# A nanobody against a Ras-GEF N-terminal domain

A helical surface that mixes exposed hydrophobic side chains with glutamates poses an awkward chemical problem: a binder must cover the greasy parts without stranding the charges away from water or a polar partner. The target here, an N-terminal Ras-GEF domain-containing protein from Percomorphaceae, presented such a site.

Target sequence: TMGSSTLGKAASLDALLVECIHAFDDNGDLHANLLPRTLLLMHRWYVTSTELAGKLLMIYPIWQNKNSCRMTRFWIVTFPAEFNLDLGLIQITEEFREVAAQLGCEEHFKLIDISAM

Starting nanobody: EVQLVESGGGLVQPGGSLRLSCAASGRTSGIFSMAWFRQAPGQEREFVAGIYLKYGITLYADSVRGRFTNSRDNSKNTLYLQMNSLRAEDTAVYYCAATLGRPGSSRFPTGFKFYWGQGTLVTVSS

Predicted starting complex, target first:
């Protein structure tokens, strides 16, 4: 049973994800910050892609934080194959787009577009 | 049309425990996510713990990870925050928040609502 102790205090995924979200500046630039790419490359050692996307989606409406959208867009652009092959990830990403639409933010809705995959 | 009522706050010594409750009432069927925030005097409100209800996905602030546990009684639309190993820096007013979305709404603004409770004070003091 690999519950929360798998990612204990030394490997706090939630803290790393928050750092990734803060890595985007006001213009959406990463300025050579490698943490977002690194987290996306390695996350499957810790959580499913569906779970990671769900954490990003939960942050978005609660904090009204566009960098959650930017992190998701970065994921779509950098690792597009996942968005063709992982049905759970596809489904939750479409739910993310729906939340952006319900909040009335067309910019965020357009960022999270997987229709070209 | 959703009301959130927090309870369970109080005075406790460092190292102690408290359990906060947030009861949601009204039109609760559309609740999408629920969370706890806290605000200490002179500070901005900060995220503590949250849950995305559809998938059961949780998120915790690093400062409370391992000490606080978010849980939910689905039958009563009640969110709990179990707080263990309390420290002086946990002293704050704790707020419950809920996000509601309207099913089948358009792709642009419709009835998405964000609700806050009135807060419950937690004081950790020797």
């Amino acid at each position: 049973t690999m519950g929360s102790s798998t990612l204990g205090k030394a490997a706090s995924l939630d803290a790393l994800l928050v750092e990734c979200i803060h890595a985007f500046d006001d213009n959406g630039d990463l300025h050579a910050n490698l943490l977002p790419r690194t987290l996306l490359l390695m996350h499957r050692w810790y959580v499913t892609s569906t779970e990671l996307a769900g954490k990003l989606l939960m942050i978005y409406p609660i904090w009204q934080n566009k960098n959650s959208c930017r992190m998701t867009r970065f994921w779509i652009v950098t690792f597009p194959a996942e968005f063709n092959l992982d049905l759970g990830l596809i489904q939750i990403t479409e739910e993310f787009r729906e939340v952006a639409a319900q909040l009335g933010c067309e910019e965020h809705f357009k960022l999270i577009d997987i229709s070209a995959m | 049309e959703v009301q959130l009522v927090e309870s369970g706050g109080g005075l406790v010594q460092p190292g102690g425990s408290l359990r906060l409750s947030c009861a949601a009432s009204g039109r609760t069927s559309g609740i999408f996510s629920m969370a706890w925030f806290r605000q200490a005097p002179g500070q901005e409100r900060e995220f503590v713990a949250g849950i995305y209800l559809k998938y059961g996905i949780t998120l915790y602030a690093d400062s409370v990870r391992g000490r606080f546990t978010n849980s939910r009684d689905n039958s009563k639309n009640t969110l709990y925050l179990q707080m263990n190993s309390l420290r002086a820096e946990d002293t704050a007013v704790y707020y419950c928040a809920a996000t509601l979305g309207r099913p089948g709404s358009s792709r642009f603004p419709t009835g998405f609502k964000f609700y806050w409770g009135q807060g419950t004070l937690v004081t950790v003091s020797s």

All structures and binding effects described here were computed, not measured. Residues are numbered sequentially along each chain, without an antibody numbering scheme.

In the starting model, CDR2 lay across target G54, L57 and M58, while its Y52, K54 and Y55 converged on target E95. Binder phenylalanines at 32, 37, 47, 112 and 114 surrounded target P61, I62 and W63. The middle of CDR3 reached target G104, E106 and F109, and the framework hydrogen-bonded to target S12 and D14. Each candidate was made from the current lead, initially this design, and compared with it.

## CDR1 and the outer edge of CDR3

F32Y, computed against the current lead, was flat for binding. In CDR1, F32 had packed against target P61 and V99. Tyrosine kept the valine contact and hydrogen-bonded to target Q102, but both it and binder F112 lost P61. The polar gain may simply have offset the lost packing.

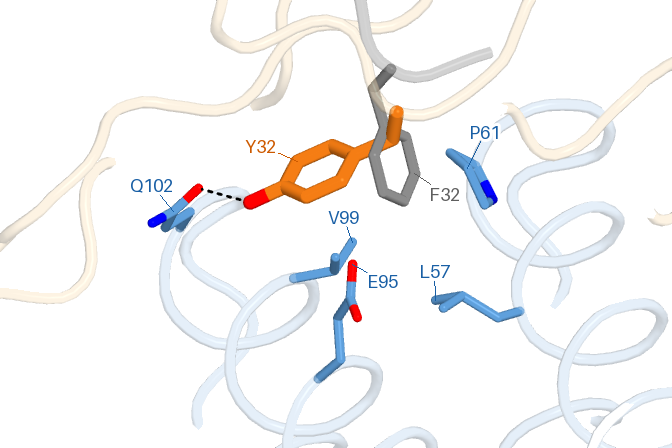
F32Y near target P61, V99 and Q102, with the old side chain gray, the new one orange and target residues blue. Here and below, any dashes link polar atoms that lie close in one sampled model; the text follows the consensus of the predictions, so the two can differ.

R107K was likely neutral for binding. The CDR3 arginine had rested against target F109, whereas lysine found no lasting partner, and neighboring binder F108 lost target E106. These contacts apparently contributed little.

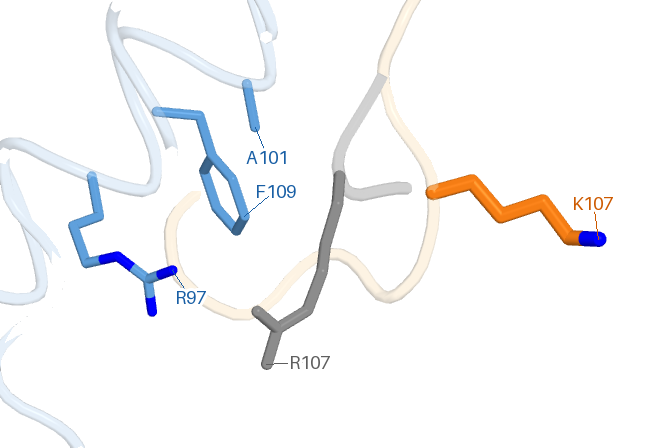
R107K beside target R97, A101 and F109.

For the F32W/R107L candidate, the interface was predicted to bind no differently. Tryptophan retained target P61 and V99 and extended to target L57, while leucine gave up target F109. The larger ring brought no net benefit in this pairing, and the starting design remained the lead.

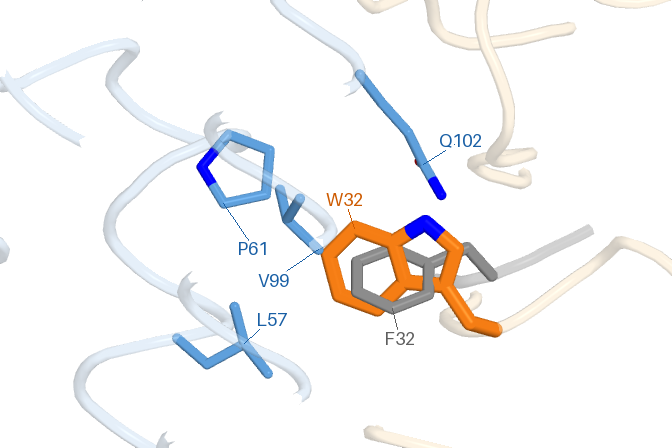
F32W among target L57, P61, V99 and Q102.

## CDR2 and its CDR3 neighbors

My read on Y55A/L59K was a large predicted loss in affinity. Binder Y55 had covered target I92 and hydrogen-bonded to E95, while binder L59 had lain against target D14, M58 and I59. The candidate could not be placed reliably on the target. Removing a ring and putting a charge into largely hydrophobic surroundings were both plausible costs, but they could not be separated.

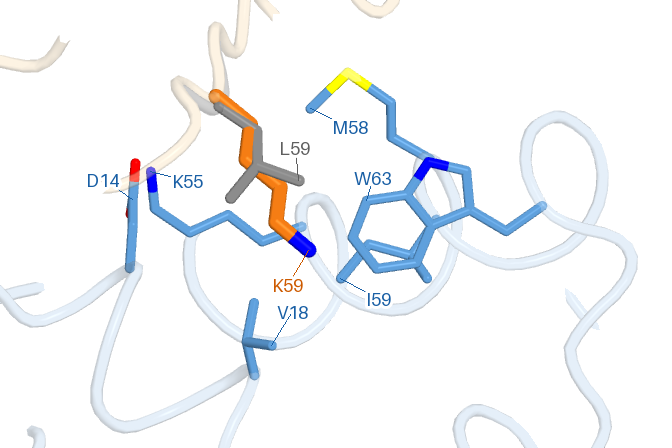
L59K laid onto the earlier design's pose, near target D14, M58, I59 and W63.

The computed effect of I57F/R107Q was flat. Binder I57 had fitted against target E51, G54 and K55; phenylalanine kept G54 and traded the others for target I92. Glutamine, like the earlier replacements at 107, made no persistent contact. Neither change was kept.

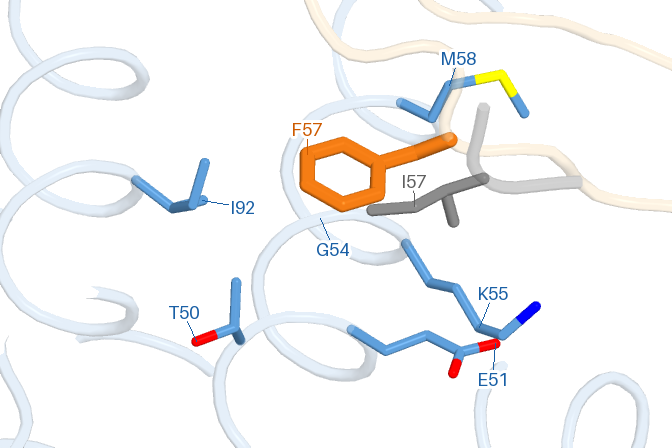
I57F with target E51, G54, K55 and I92.

Y55H/T99V was likely beneficial for binding, and it became the current lead. Histidine only grazed target I92 and E95, where tyrosine had packed and hydrogen-bonded. At the base of CDR3, binder T99 had skimmed target P61 and I62, and valine now packed against P61. Replacing a hydroxyl with a methyl could suit that nonpolar ring, though neither change was tested alone.

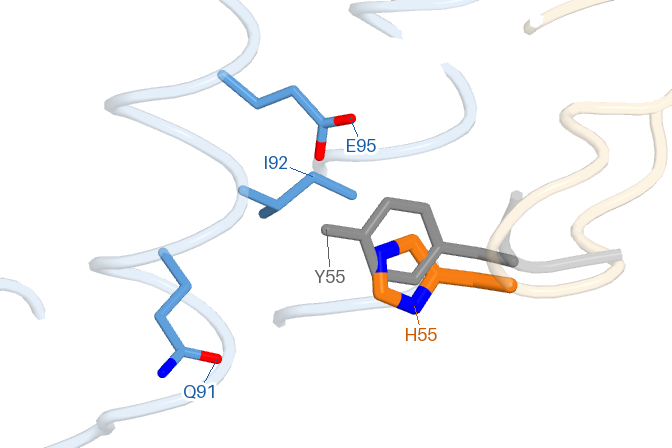
Y55H beside target Q91, I92 and E95.

With F114D, the interface was predicted to bind worse. The CDR3 phenylalanine had covered target I62, and aspartate held no stable contact. A short carboxylate was presumably a poor substitute for a ring beside an aliphatic side chain, and F114 stayed.

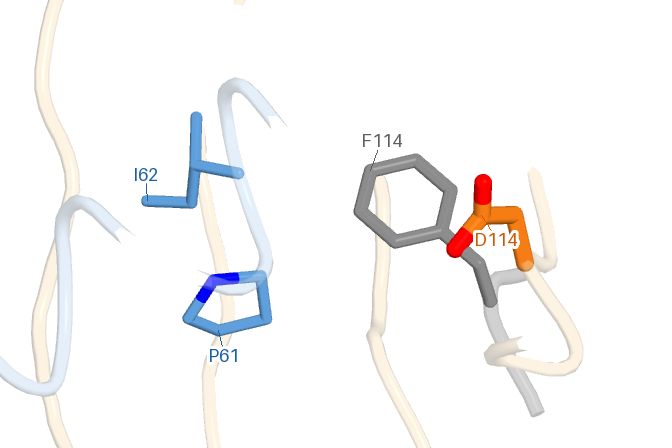
F114D near target P61 and I62.

I read the prediction for Y52W/S105R as probably no real difference. Binder Y52 had touched target L57 and I92 and hydrogen-bonded to E95. Tryptophan spread onto target G54 and M58 but lost that bond, perhaps an even exchange. In CDR3, neither serine nor arginine at 105 engaged the target consistently.

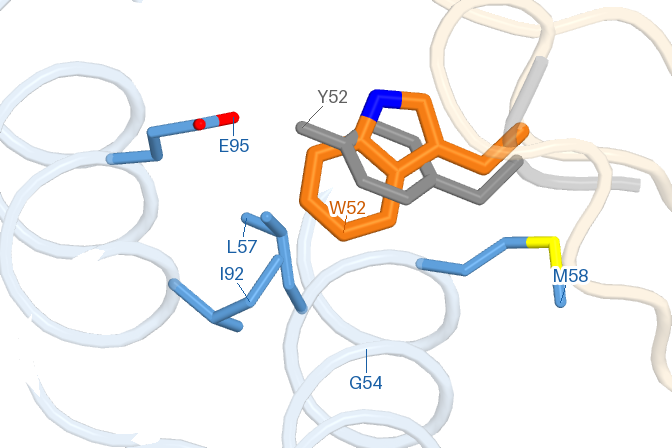
Y52W against target G54, L57, M58, I92 and E95.

G50I, computed against the current lead, was strongly negative for binding. This CDR2 glycine had sat just within reach of target M58, and with isoleucine no dependable binding arrangement emerged. I suspected there was no room for a branched side chain: sparse contacts at a glycine need not mean a cavity.

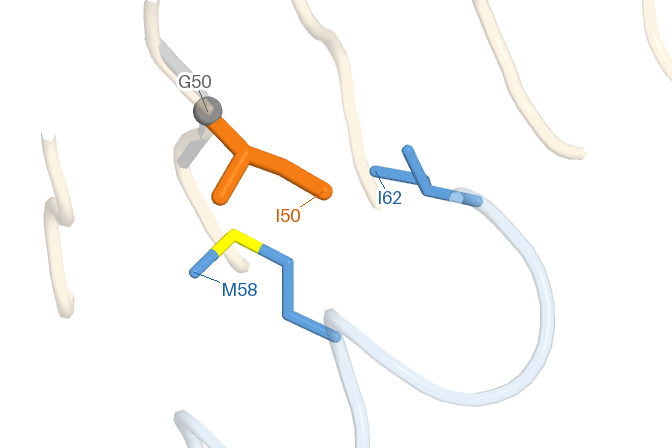
G50I laid onto the earlier design's pose, beside target M58 and I62.

G50N/I57L was likely very detrimental to binding. In the lead, binder G50 had bordered target M58, and binder I57 had met target E51, G54 and K55. The new complex was too uncertain to assign contacts. Crowding at 50 would fit both isoleucine and asparagine, although this pair alone could not exclude a cost from leucine.

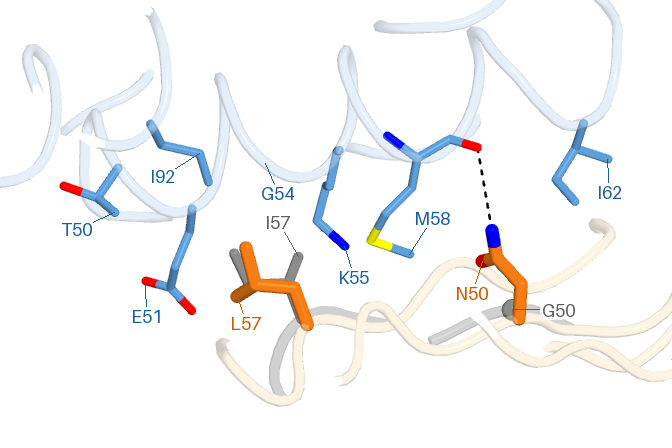
G50N and I57L with target E51, G54, K55, M58 and I62.

## The hydrophobic contacts across the loops

The L59R/F108A candidate was predicted to bind worse, and it adopted a different pose. Binder residue 59 left target D14, M58 and I59 for target L57, E95 and V99. Alanine at 108 kept none of the ring's contacts with target A101, G104, E106 and F109. With the whole binder repositioned, neither change could be blamed alone.

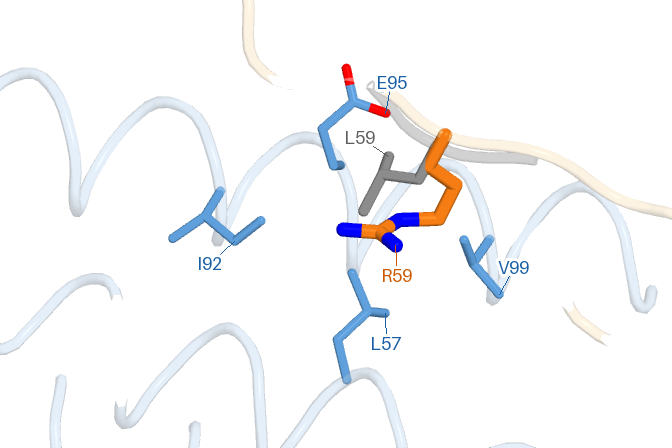
L59R near target L57, E95 and V99, with the old binder laid onto the new pose.

My read on F108S/F112L was probably no real difference in modelled affinity. Serine merely brushed target A101 and Q102, giving up the broad packing of binder F108. Residue 112 kept target L103 but exchanged P61 for Q102, and binder G104 gained a backbone hydrogen bond to target E98. CDR3 seemed able to compensate by rearranging. This tolerance at 108 also cast suspicion on L59R in the preceding candidate.

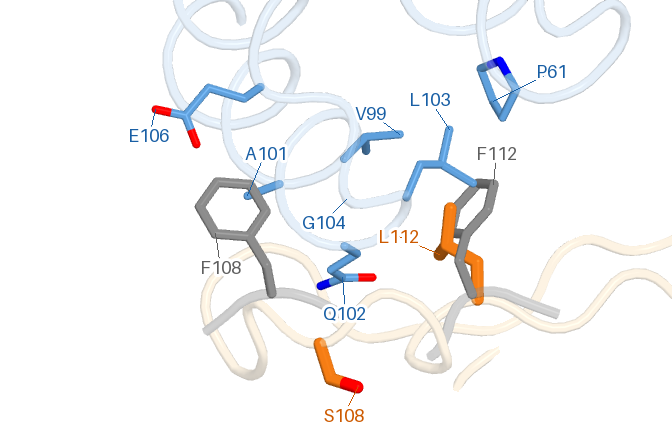
F108S and F112L with target P61, A101, Q102, L103 and E106.

I57L alone was computed to be flat for binding and was not kept. Leucine held target G54 but released E51 and K55, while elsewhere binder R107 formed a salt bridge to target E98. This pointed to G50N as the main liability in the earlier pair.

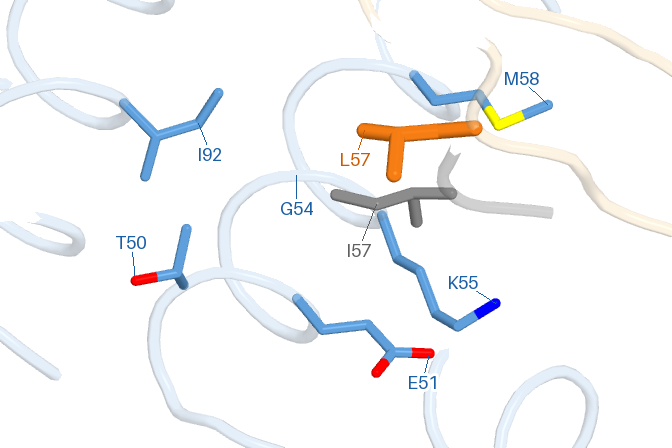
I57L beside target E51, G54 and K55.

F32L was likely beneficial for binding, and it joined Y55H/T99V in the current lead. By this stage F32 had packed only on target V99; leucine reached target L103 as well. Binder P109 also gained target Q102, and binder R107 paired with target E98, but both contacts had appeared with the neutral I57L. The likelier explanation was that a compact aliphatic group fitted this patch better than an aromatic ring.

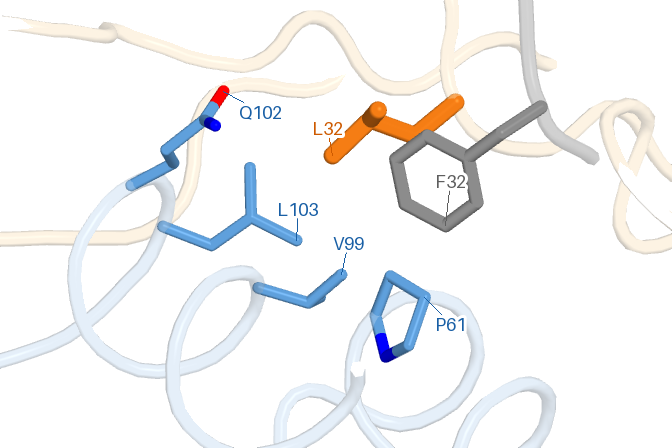
F32L among target P61, V99, Q102 and L103.

For L59V/F112T, the modelled interface bound worse. Valine preserved contacts with target D14, M58 and I59 and added K55, but no longer reached W63. Threonine lost the hold that binder F112 had on target Y60, P61, Q64 and L103, and the CDR3 bonds to target E98 and A101 disappeared. Either smaller side chain could have contributed.

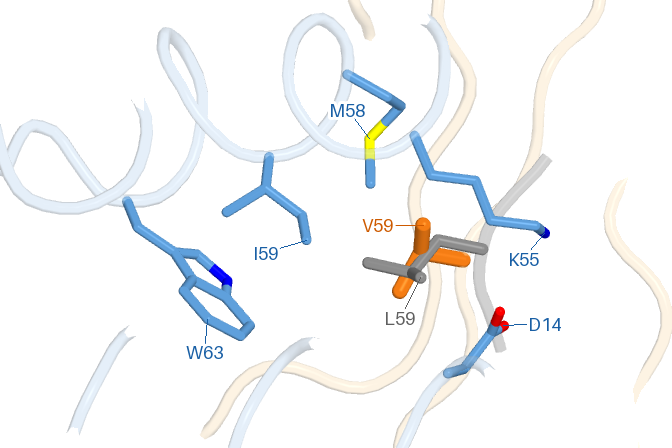
L59V with target D14, K55, M58, I59 and W63.

I read F112L alone as a large predicted loss in affinity. Leucine made no sustained contact where the ring had spanned target Y60, P61, Q64 and L103, and binder L32 and P109 both came away from target L103. The same change had been tolerated alongside F108S when the binder still carried F32, so the ring's importance appeared to depend on its surroundings. The lead kept F112.

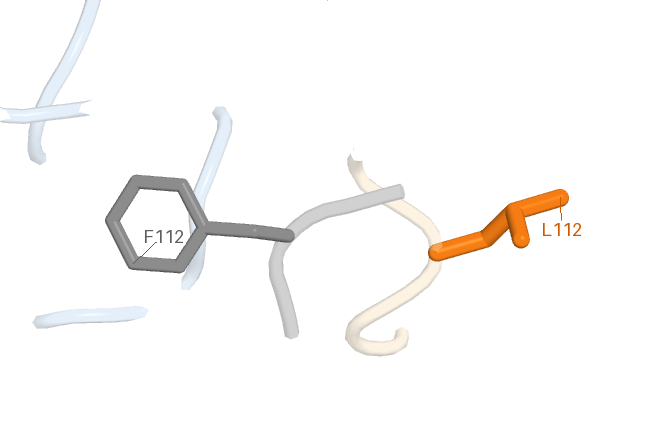
F112L with the old binder laid onto the new pose and no target residue close enough to be drawn.

## CDR1 and CDR2 at target P61 and E95

S33P/H55R, computed against the current lead, was strongly positive for binding and was carried forward. Binder S33 had only skirted target M58, P61 and I62, whereas proline packed against P61 and I62 and may also have stiffened CDR1. Binder H55 had by now settled against target I92, hydrogen-bonding to E95. Arginine kept I92, reached target T50 and formed a salt bridge with E95. Both changes made chemical sense, but their shares of the gain were unresolved.

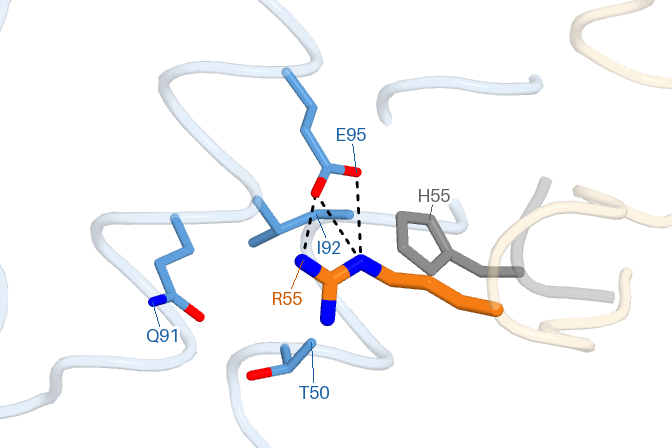
H55R beside target T50, Q91, I92 and E95.

## The whole interface

The best design overall carried F32L/S33P/Y55R/T99V. It was predicted to bind far better than the starting nanobody, with a confidently modelled interface.

Final sequence: EVQLVESGGGLVQPGGSLRLSCAASGRTSGILPMAWFRQAPGQEREFVAGIYLKRGITLYADSVRGRFTNSRDNSKNTLYLQMNSLRAEDTAVYYCAAVLGRPGSSRFPTGFKFYWGQGTLVTVSS

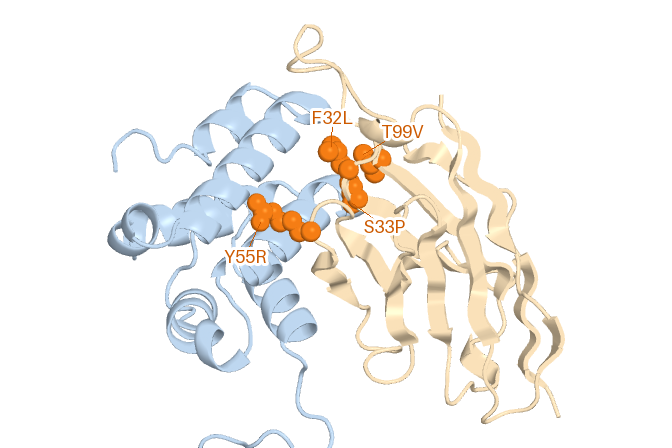
The final complex, with the target pale blue, the binder pale orange and the side chains changed by F32L/S33P/Y55R/T99V as orange spheres.

The predictions favored close nonpolar cover over target P61, I62, V99 and L103. On the binder, that meant leucine at 32 and phenylalanines at 112 and 114, together with P33 and V99, each of which arrived with a partner change. Around target E95 they favored hydrogen-bond donors and positive charge, supplied by binder Y52, K54 and R55. Beside target M58, they favored keeping binder G50 and L59, although 59 was only ever changed in pairs.

Binder positions 57, 105, 107 and 108 each tolerated a replacement in at least one setting, and larger aromatics at 32, 52 or 57 brought no evident gain. The predictions argued against adding a side chain at 50, placing an acid at 114 and, less directly, introducing charge at 59. They also warned against shrinking F112 once L32 was in place: a change tolerated in one design could be costly in a close relative.